Designing a minibinder for pyridoxal phosphate homeostasis protein

The target is the pyridoxal phosphate homeostasis protein from Cyanobacteriota.

Target sequence: MFSPSVYSEIIATLPPSVRLVAVTKTKAIADIEAAYGAGIRDFAESRIQEALPKIEALANYQDINWHFIGRLQSNKARKVVENFTYIHSVDNLAIAVKLDRIAEELNKFPQGLLQIKLLPDENKSGWTREELKLDLPQLELLKNLKICGLMTILPLGLSPGDRQLTFGELKNLATAINQQSSLSLTELSMGMSGDYPEAIAAGATMIRLGTILFGDRL

Starting binder sequence: MSAEELLREIIERLREIAEETEEVYDFVLRVSGDPEKAMRVALIFARRELREFLAWVERELKELQ

In silico complex, binder last:
Amino acid sequence: MFSPSVYSEIIATLPPSVRLVAVTKTKAIADIEAAYGAGIRDFAESRIQEALPKIEALANYQDINWHFIGRLQSNKARKVVENFTYIHSVDNLAIAVKLDRIAEELNKFPQGLLQIKLLPDENKSGWTREELKLDLPQLELLKNLKICGLMTILPLGLSPGDRQLTFGELKNLATAINQQSSLSLTELSMGMSGDYPEAIAAGATMIRLGTILFGDRL
Amino acid sequence: MSAEELLREIIERLREIAEETEEVYDFVLRVSGDPEKAMRVALIFARRELREFLAWVERELKELQ
């Protein structure tokens, strides 16, 4: 259930450069409406089949920005482009190319974030820095998928200091890409319930909060 | 995961790599007009995906031990 008091505490300390993205996977439409009533406009979903009924039910709230943060499957890409403004989980060249083609067909311009794996983590997707270097020339050629930033998820078990240093590496990577390519990356999607203070300190522009705002699923 | 579910997952992942590699090739060919560049980019993409697929296979083999 959405916690207005937790939200108020977080937003009071949030720099104006940072957007809170409310993660709504497994949450009821009523919880999303409560969060909207508190002022949240950015909501994230991980599974297209779960998201579609929510987006349809909430269509009257025309200022909601829908963020897709789940694994992108090729057969779901069209539904993601049709329904989401931000796609945080662009994690390989083929899916980026497919999203771009679909967006062109639909005359849409979704905002894409490249998912980066900064440390070894067999449980997380994303480009390594070296893999991204090889694909960057192709990513610069996309026309409809607007590559606006980078996203990362840290592995478990890092100290707060290591979290902040690793998040800082994502910011450094974005700066380097902006200096060496035609891309203009302005978004850093990093930080979740367990590490968002370190992410903010490292320059996050979007944090993704679920459990801290809504509690555990029952 | 059942044996049948695991087999279907293996087949699906390999089919995706093939389809994705073709899509990458077609994109690069379209924007560059250069079949050699298109093939080079497609091979780099396929190599990455096959490495990830192999890593996944190795984890599944460990779980069967």

Every structure and binding outcome here is a computer prediction, not a lab measurement.

1. What happens with V to W at position 41, in the binder's second helix? Predicted affinity is about the same, so the starting design remains the incumbent, the best so far. Valine rests against target Q138, while the larger tryptophan also reaches L93, L134 and D135. Salt bridges form elsewhere, but binder E23, I44 and R48 each give up an interaction, so gains and losses may cancel.

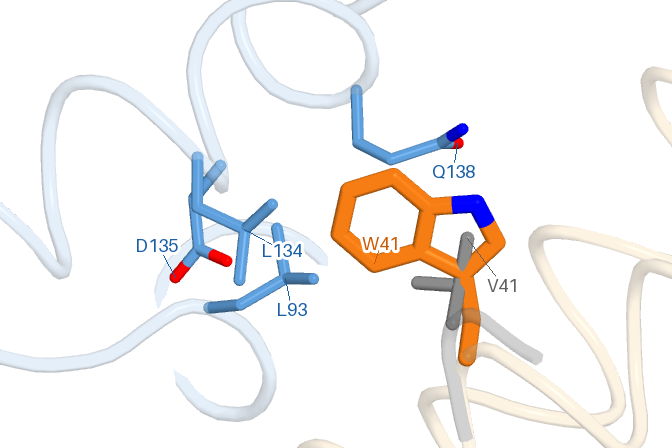
V to W at position 41, with the old side chain in gray, the new one in orange, and target L93, L134, D135 and Q138 in blue. In every panel, a dashed line is a polar contact in that particular model; the text follows the consensus of the predictions, so the two can differ.

2. How does F to Y at position 45, also in the second helix, fare? The design is less likely to bind, by the model. The ring still lies against target N92 and A94 and adds a hydrogen bond to N92. That bond may not repay the cost of accommodating a hydroxyl, and other contacts are lost, including the salt bridge from binder E23 to target K98.

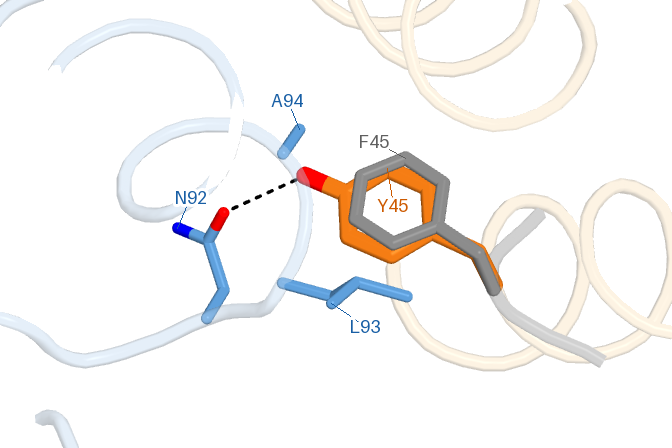
F to Y at position 45, beside target N92, L93 and A94.

3. What about R to N at position 59, near the end of that helix? Predicted affinity is far lower. Arginine forms a salt bridge with target E122, and with the short, neutral asparagine the model cannot place the binder reliably. The missing bridge is a tempting explanation, but only a guess.

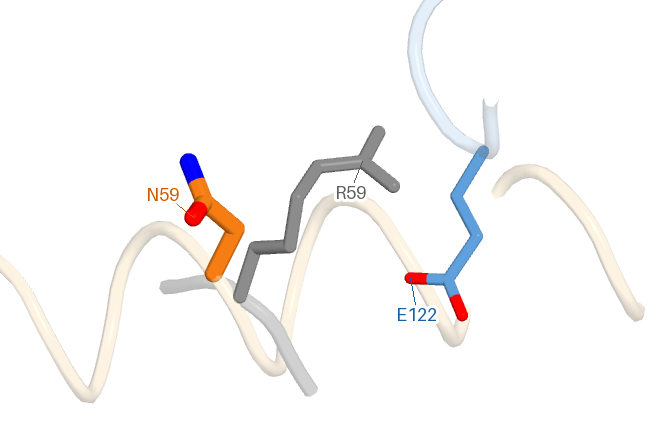
R to N at position 59, with target E122.

4. What comes of combining R to D at position 13, E to D at 20, V to A at 31 and R to K at 59? Predicted affinity is lower. In the first helix, position 13 has no lasting contact either way, D20 still meets target A94, and A31 settles against target L141, which valine only grazes. K59 loses the bridge to target E122, and binder I44 and F45 lose some packing. No single swap can be blamed.

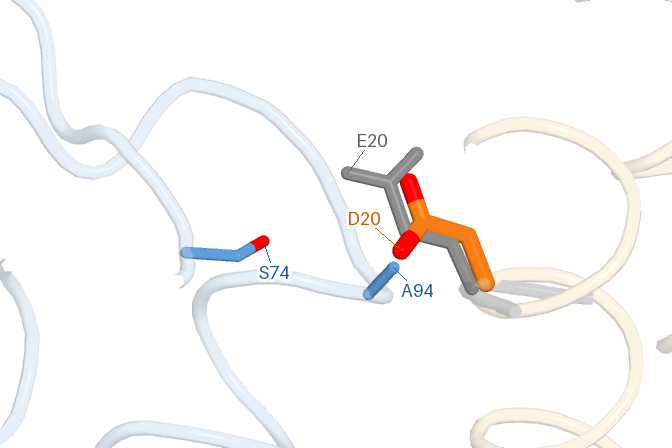
E to D at position 20, near target S74 and A94.

5. And R to K at position 15, V to Y at 41, F to H at 45 and R to Q at 59? The model finds this set less likely to bind. Position 15 stays out of the interface. Y41 adds contact with target L93 and a hydrogen bond to the backbone of L134, but H45 loses target N92 and Q59 loses target E122. Those losses may outweigh the gains.

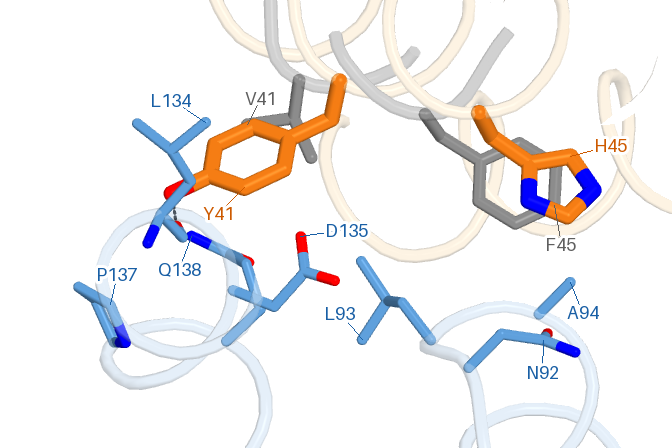
V to Y at position 41 and F to H at 45, with target residues including N92, L93, A94, L134 and Q138.

6. What does R to K at position 59 do alone? Predicted affinity is essentially unchanged, and the incumbent stays. Lysine makes no lasting contact with target E122, so losing that bridge cannot by itself explain the asparagine result. A long, positively charged side chain may matter more than the specific pairing.

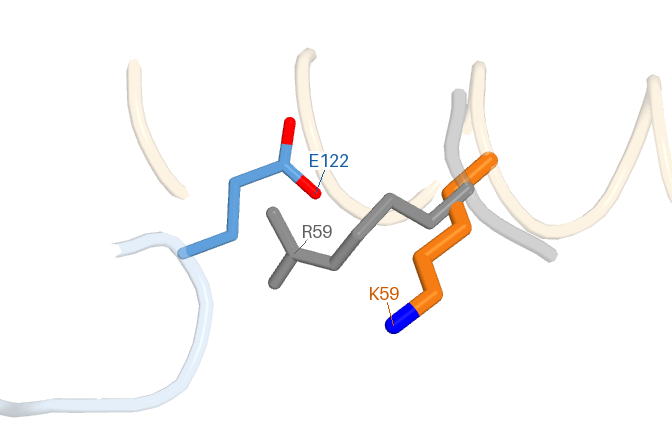
R to K at position 59, with target E122.

7. And F to H at position 45 alone? By the model, it is about as likely to bind as the incumbent, which keeps its place. Histidine covers target N92 and A94 as phenylalanine does, suggesting that a smaller flat ring can do the same job.

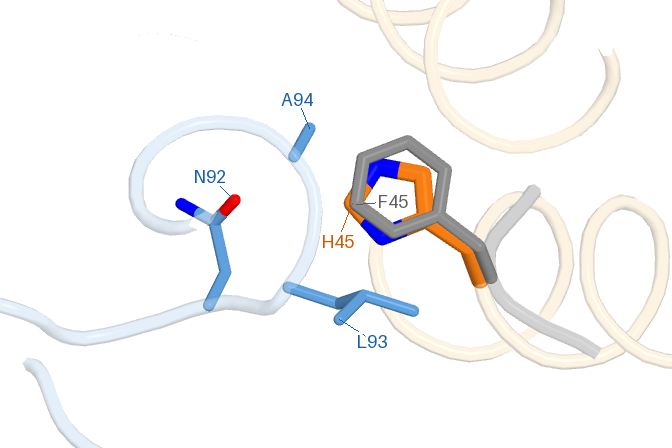
F to H at position 45, beside target N92, L93 and A94.

8. How does the first helix take F to W at position 27? Predicted affinity is lower. Phenylalanine sits on a hydrophobic patch formed by target V97, L141 and L142. Tryptophan keeps those neighbors and adds Q138, so the contacts do not explain the drop, though the bulkier ring may fit less comfortably.

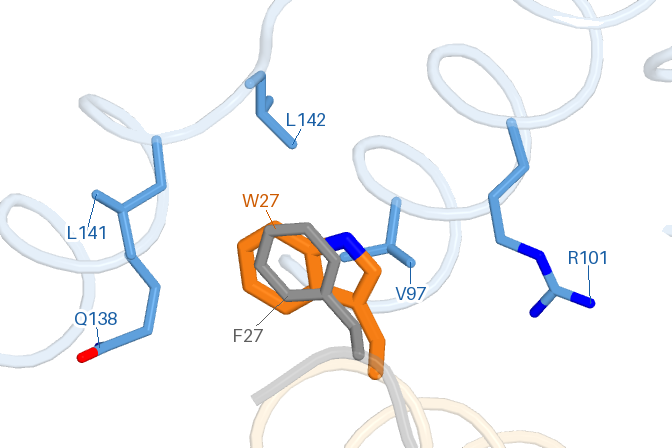
F to W at position 27, among target V97, R101, Q138, L141 and L142.

9. What follows from E to Q at position 20, T to V at 21, D to N at 34 and E to K at 63? Predicted affinity is higher, and all four swaps enter the new incumbent. Q20 lies against target A94 as glutamate does, and the other three make no sustained target contact. Binder E16 gains a hydrogen bond to target S74. That bond or the binder's reduced negative charge could help, but the swaps' effects cannot be separated.

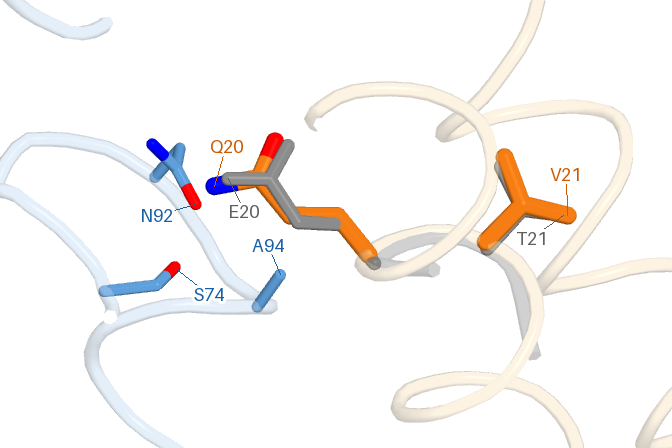
E to Q at position 20 and T to V at 21, with target S74, N92 and A94.

10. What is the effect of F to D at position 45? The design is far less likely to bind, by the model, and its position on the target becomes uncertain. Aspartate removes the ring that covers target N92 and A94, and probably puts a charge where shedding water is costly.

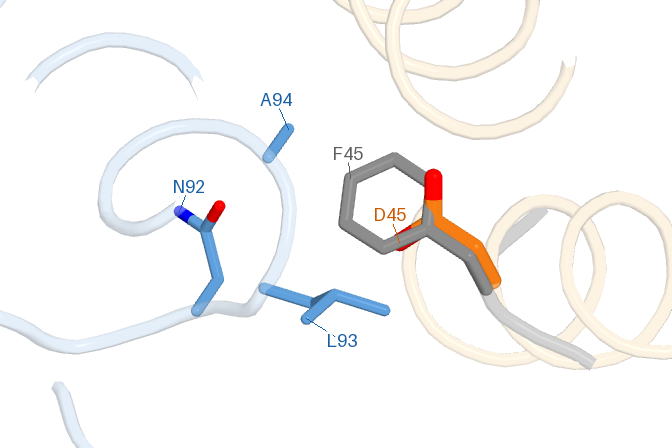
F to D at position 45, overlaid on the incumbent's pose beside target N92, L93 and A94.

11. How do I to A at position 10, E to D at 16, R to A at 47 and R to Q at 48 work together? Predicted affinity is much lower, with no dependable pose. In the incumbent, R48 pairs with target E131 and hydrogen bonds to the backbone of D91 and G126, while binder E16 bonds to target S74. Disturbing these is a plausible cause, since R47 only brushes the target and I10 has no regular contact with it.

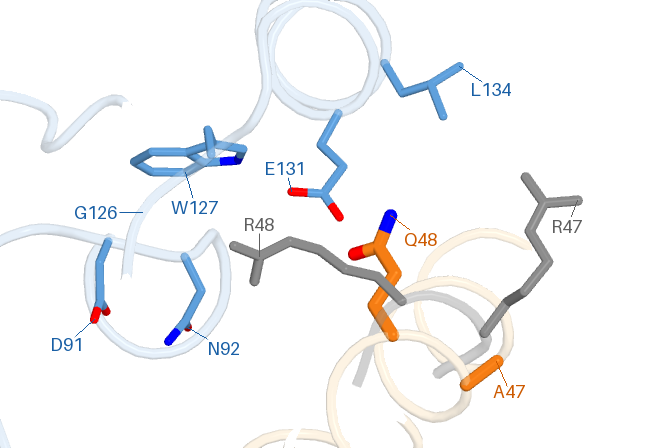
R to Q at position 48 and R to A at 47, with target residues including D91, G126, E131 and L134.

12. What about F to L at position 27? Predicted affinity falls sharply, and the model no longer settles on a placement. The incumbent's ring rests on target V97 and L142. Leucine is hydrophobic too, so this result and the tryptophan one suggest that the patch selects for size and shape.

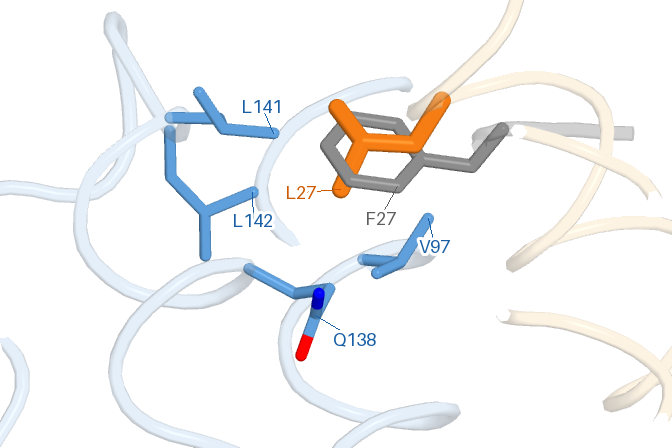
F to L at position 27, among target V97, Q138, L141 and L142.

13. Where do S to T at position 2, E to D at 16, F to N at 45 and R to Q at 59 lead? To lower predicted affinity. Position 2 stays clear of the target, but the other side chains are shortened and only skim it. D16 lacks the hydrogen bond to target S74, N45 the packing against target N92 and A94, and Q59 the close contact with target E122. Any of these could contribute.

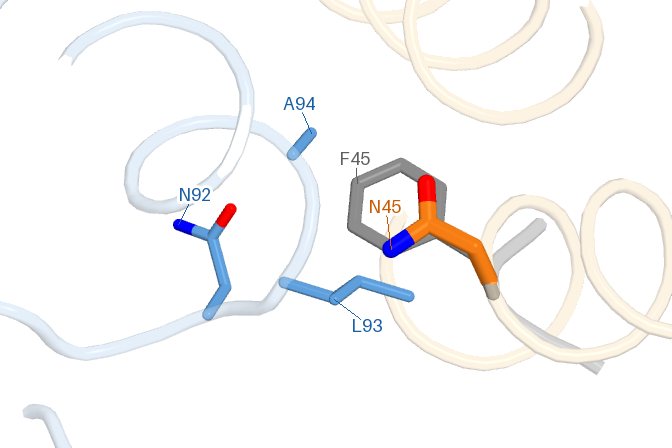
F to N at position 45, beside target N92, L93 and A94.

14. What does R to H at position 48, midway along the second helix, do? The model rates binding far less likely and offers no trustworthy pose. Histidine is shorter than arginine and mostly neutral, so it probably cannot replace the salt bridge to target E131 or the bonds to the backbone of D91 and G126.

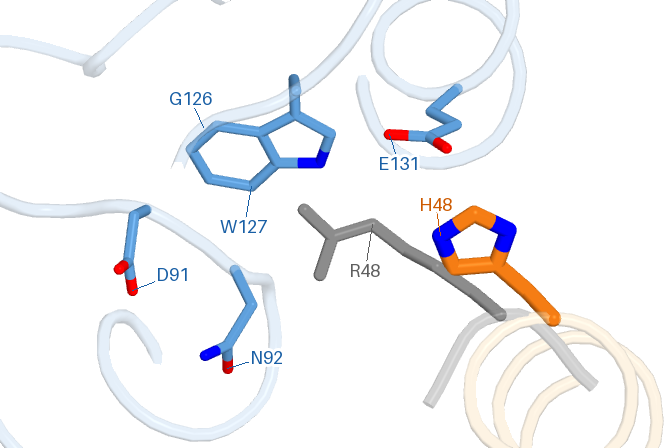
R to H at position 48, with target D91, N92, G126, W127 and E131.

15. One helical turn along, what about E to R at position 52? Predicted affinity is higher, and this becomes the incumbent. Glutamate holds a negative charge near target E131, whereas arginine forms a salt bridge with it, so the gain likely comes from turning repulsion into attraction. R52 also takes over the bond to the target's G126 backbone from binder R48, which now pairs with target D135.

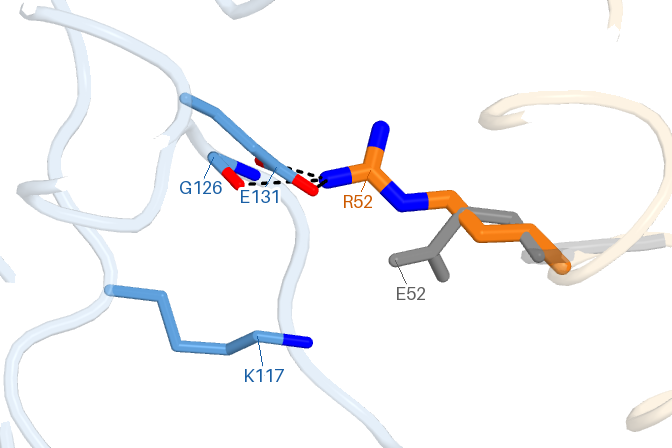
E to R at position 52, with target K117, G126 and E131.

16. What happens with E to K at position 12, E to A at 23, F to R at 27 and E to L at 49? Predicted affinity is far lower, and the pose is unreliable. Alanine cannot reproduce E23's salt bridge to target R101, and R27 brings a charge to the patch around target V97 and L142. Both are suspects, as binder E12 and E49 have little or no target contact.

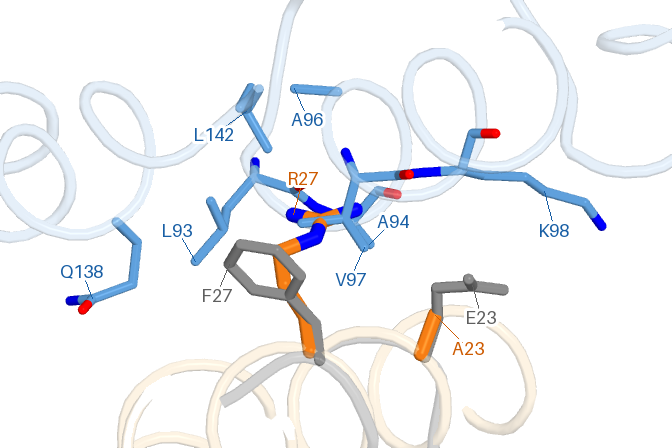
F to R at position 27 and E to A at 23, overlaid on the incumbent's pose with target residues including V97, K98, Q138 and L142.

17. How does the incumbent take I to A at position 10, A to R at 18, M to A at 39 and R to Q at 48? Predicted affinity holds about level, and the swaps are not kept. Only position 48 is in steady contact, trading its salt bridge with target D135 for a hydrogen bond to the backbone of E131. Binder R52 adds a bond to the target's D91 backbone and may cover for the missing arginine. That could explain the contrast with trial 11, although the accompanying swaps also differ.

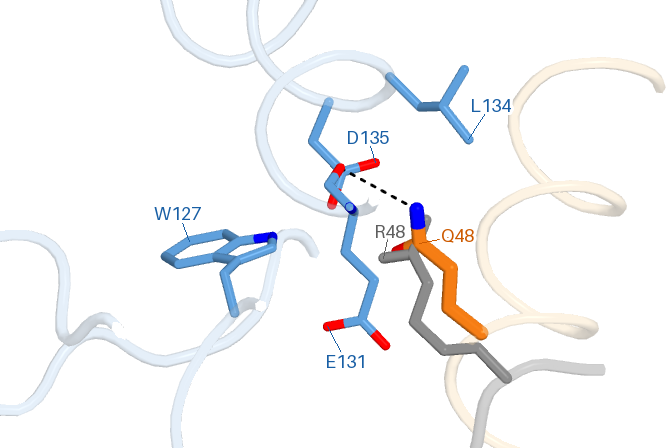
R to Q at position 48, with target W127, E131, L134 and D135.

18. What does V to W at position 41 do in this incumbent? The design is more likely to bind, by the model, and the swap is kept. Valine here hardly reaches target L93 and Q138, while tryptophan presses against both and D135. Binder E16, E19 and Q20 also gain contacts, with target Q73, S74 and N92 respectively. The same swap is neutral in trial 1, so its value appears to depend on the rest of the binder.

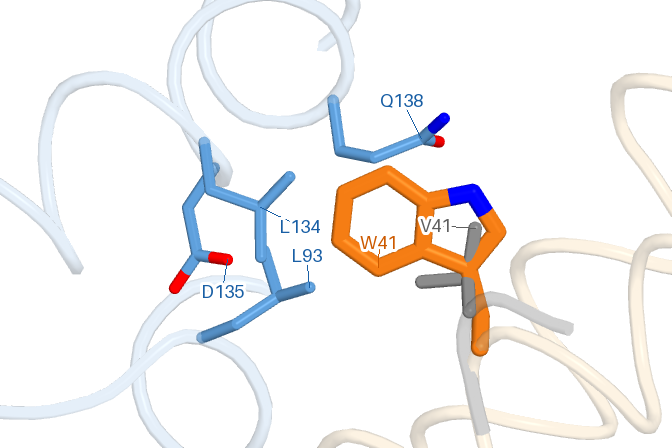
V to W at position 41, with target L93, L134, D135 and Q138.

The design from trial 18 is the best overall, with far higher predicted affinity than the start. It carries E to Q at position 20, T to V at 21, D to N at 34, V to W at 41, E to R at 52 and E to K at 63.

Final binder sequence: MSAEELLREIIERLREIAEQVEEVYDFVLRVSGNPEKAMRWALIFARRELRRFLAWVERELKKLQ

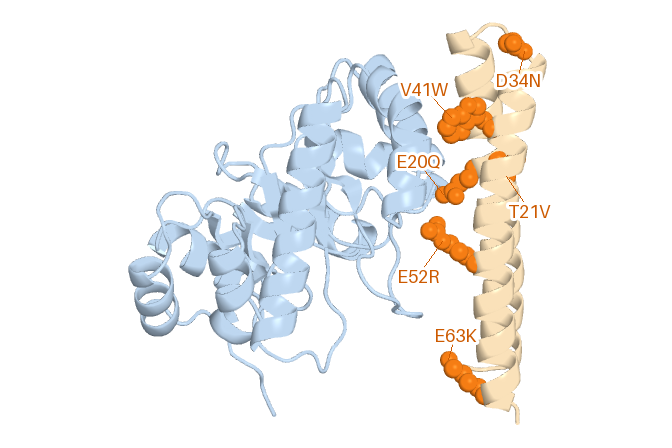
The final complex, with the target in pale blue, the binder in pale orange and the changed side chains as orange spheres.

For this target, the predictions favor well-fitted rings with polar contacts around them. Binder position 27 prefers phenylalanine against target V97 and L142, over either leucine or tryptophan. Position 45 suits phenylalanine or histidine against target N92 and A94, but not tyrosine or aspartate. Tryptophan at 41 helps cover target L93, D135 and Q138 once the other retained swaps are present.

Facing the target's acidic E122, E131 and D135, the model favors long, positive side chains: arginine at binder positions 48, 52 and 59. Lysine is tolerated at 59, and 48 seems more forgiving with R52 present. In the first helix, the best design has E16, Q20 and E23 paired with target S74, N92 and R101, though none is tested alone. The predictions argue against a negative charge beside target E131, charges at positions 27 and 45, shortening the polar side chains that reach the target, and assuming that more contacts mean a better design.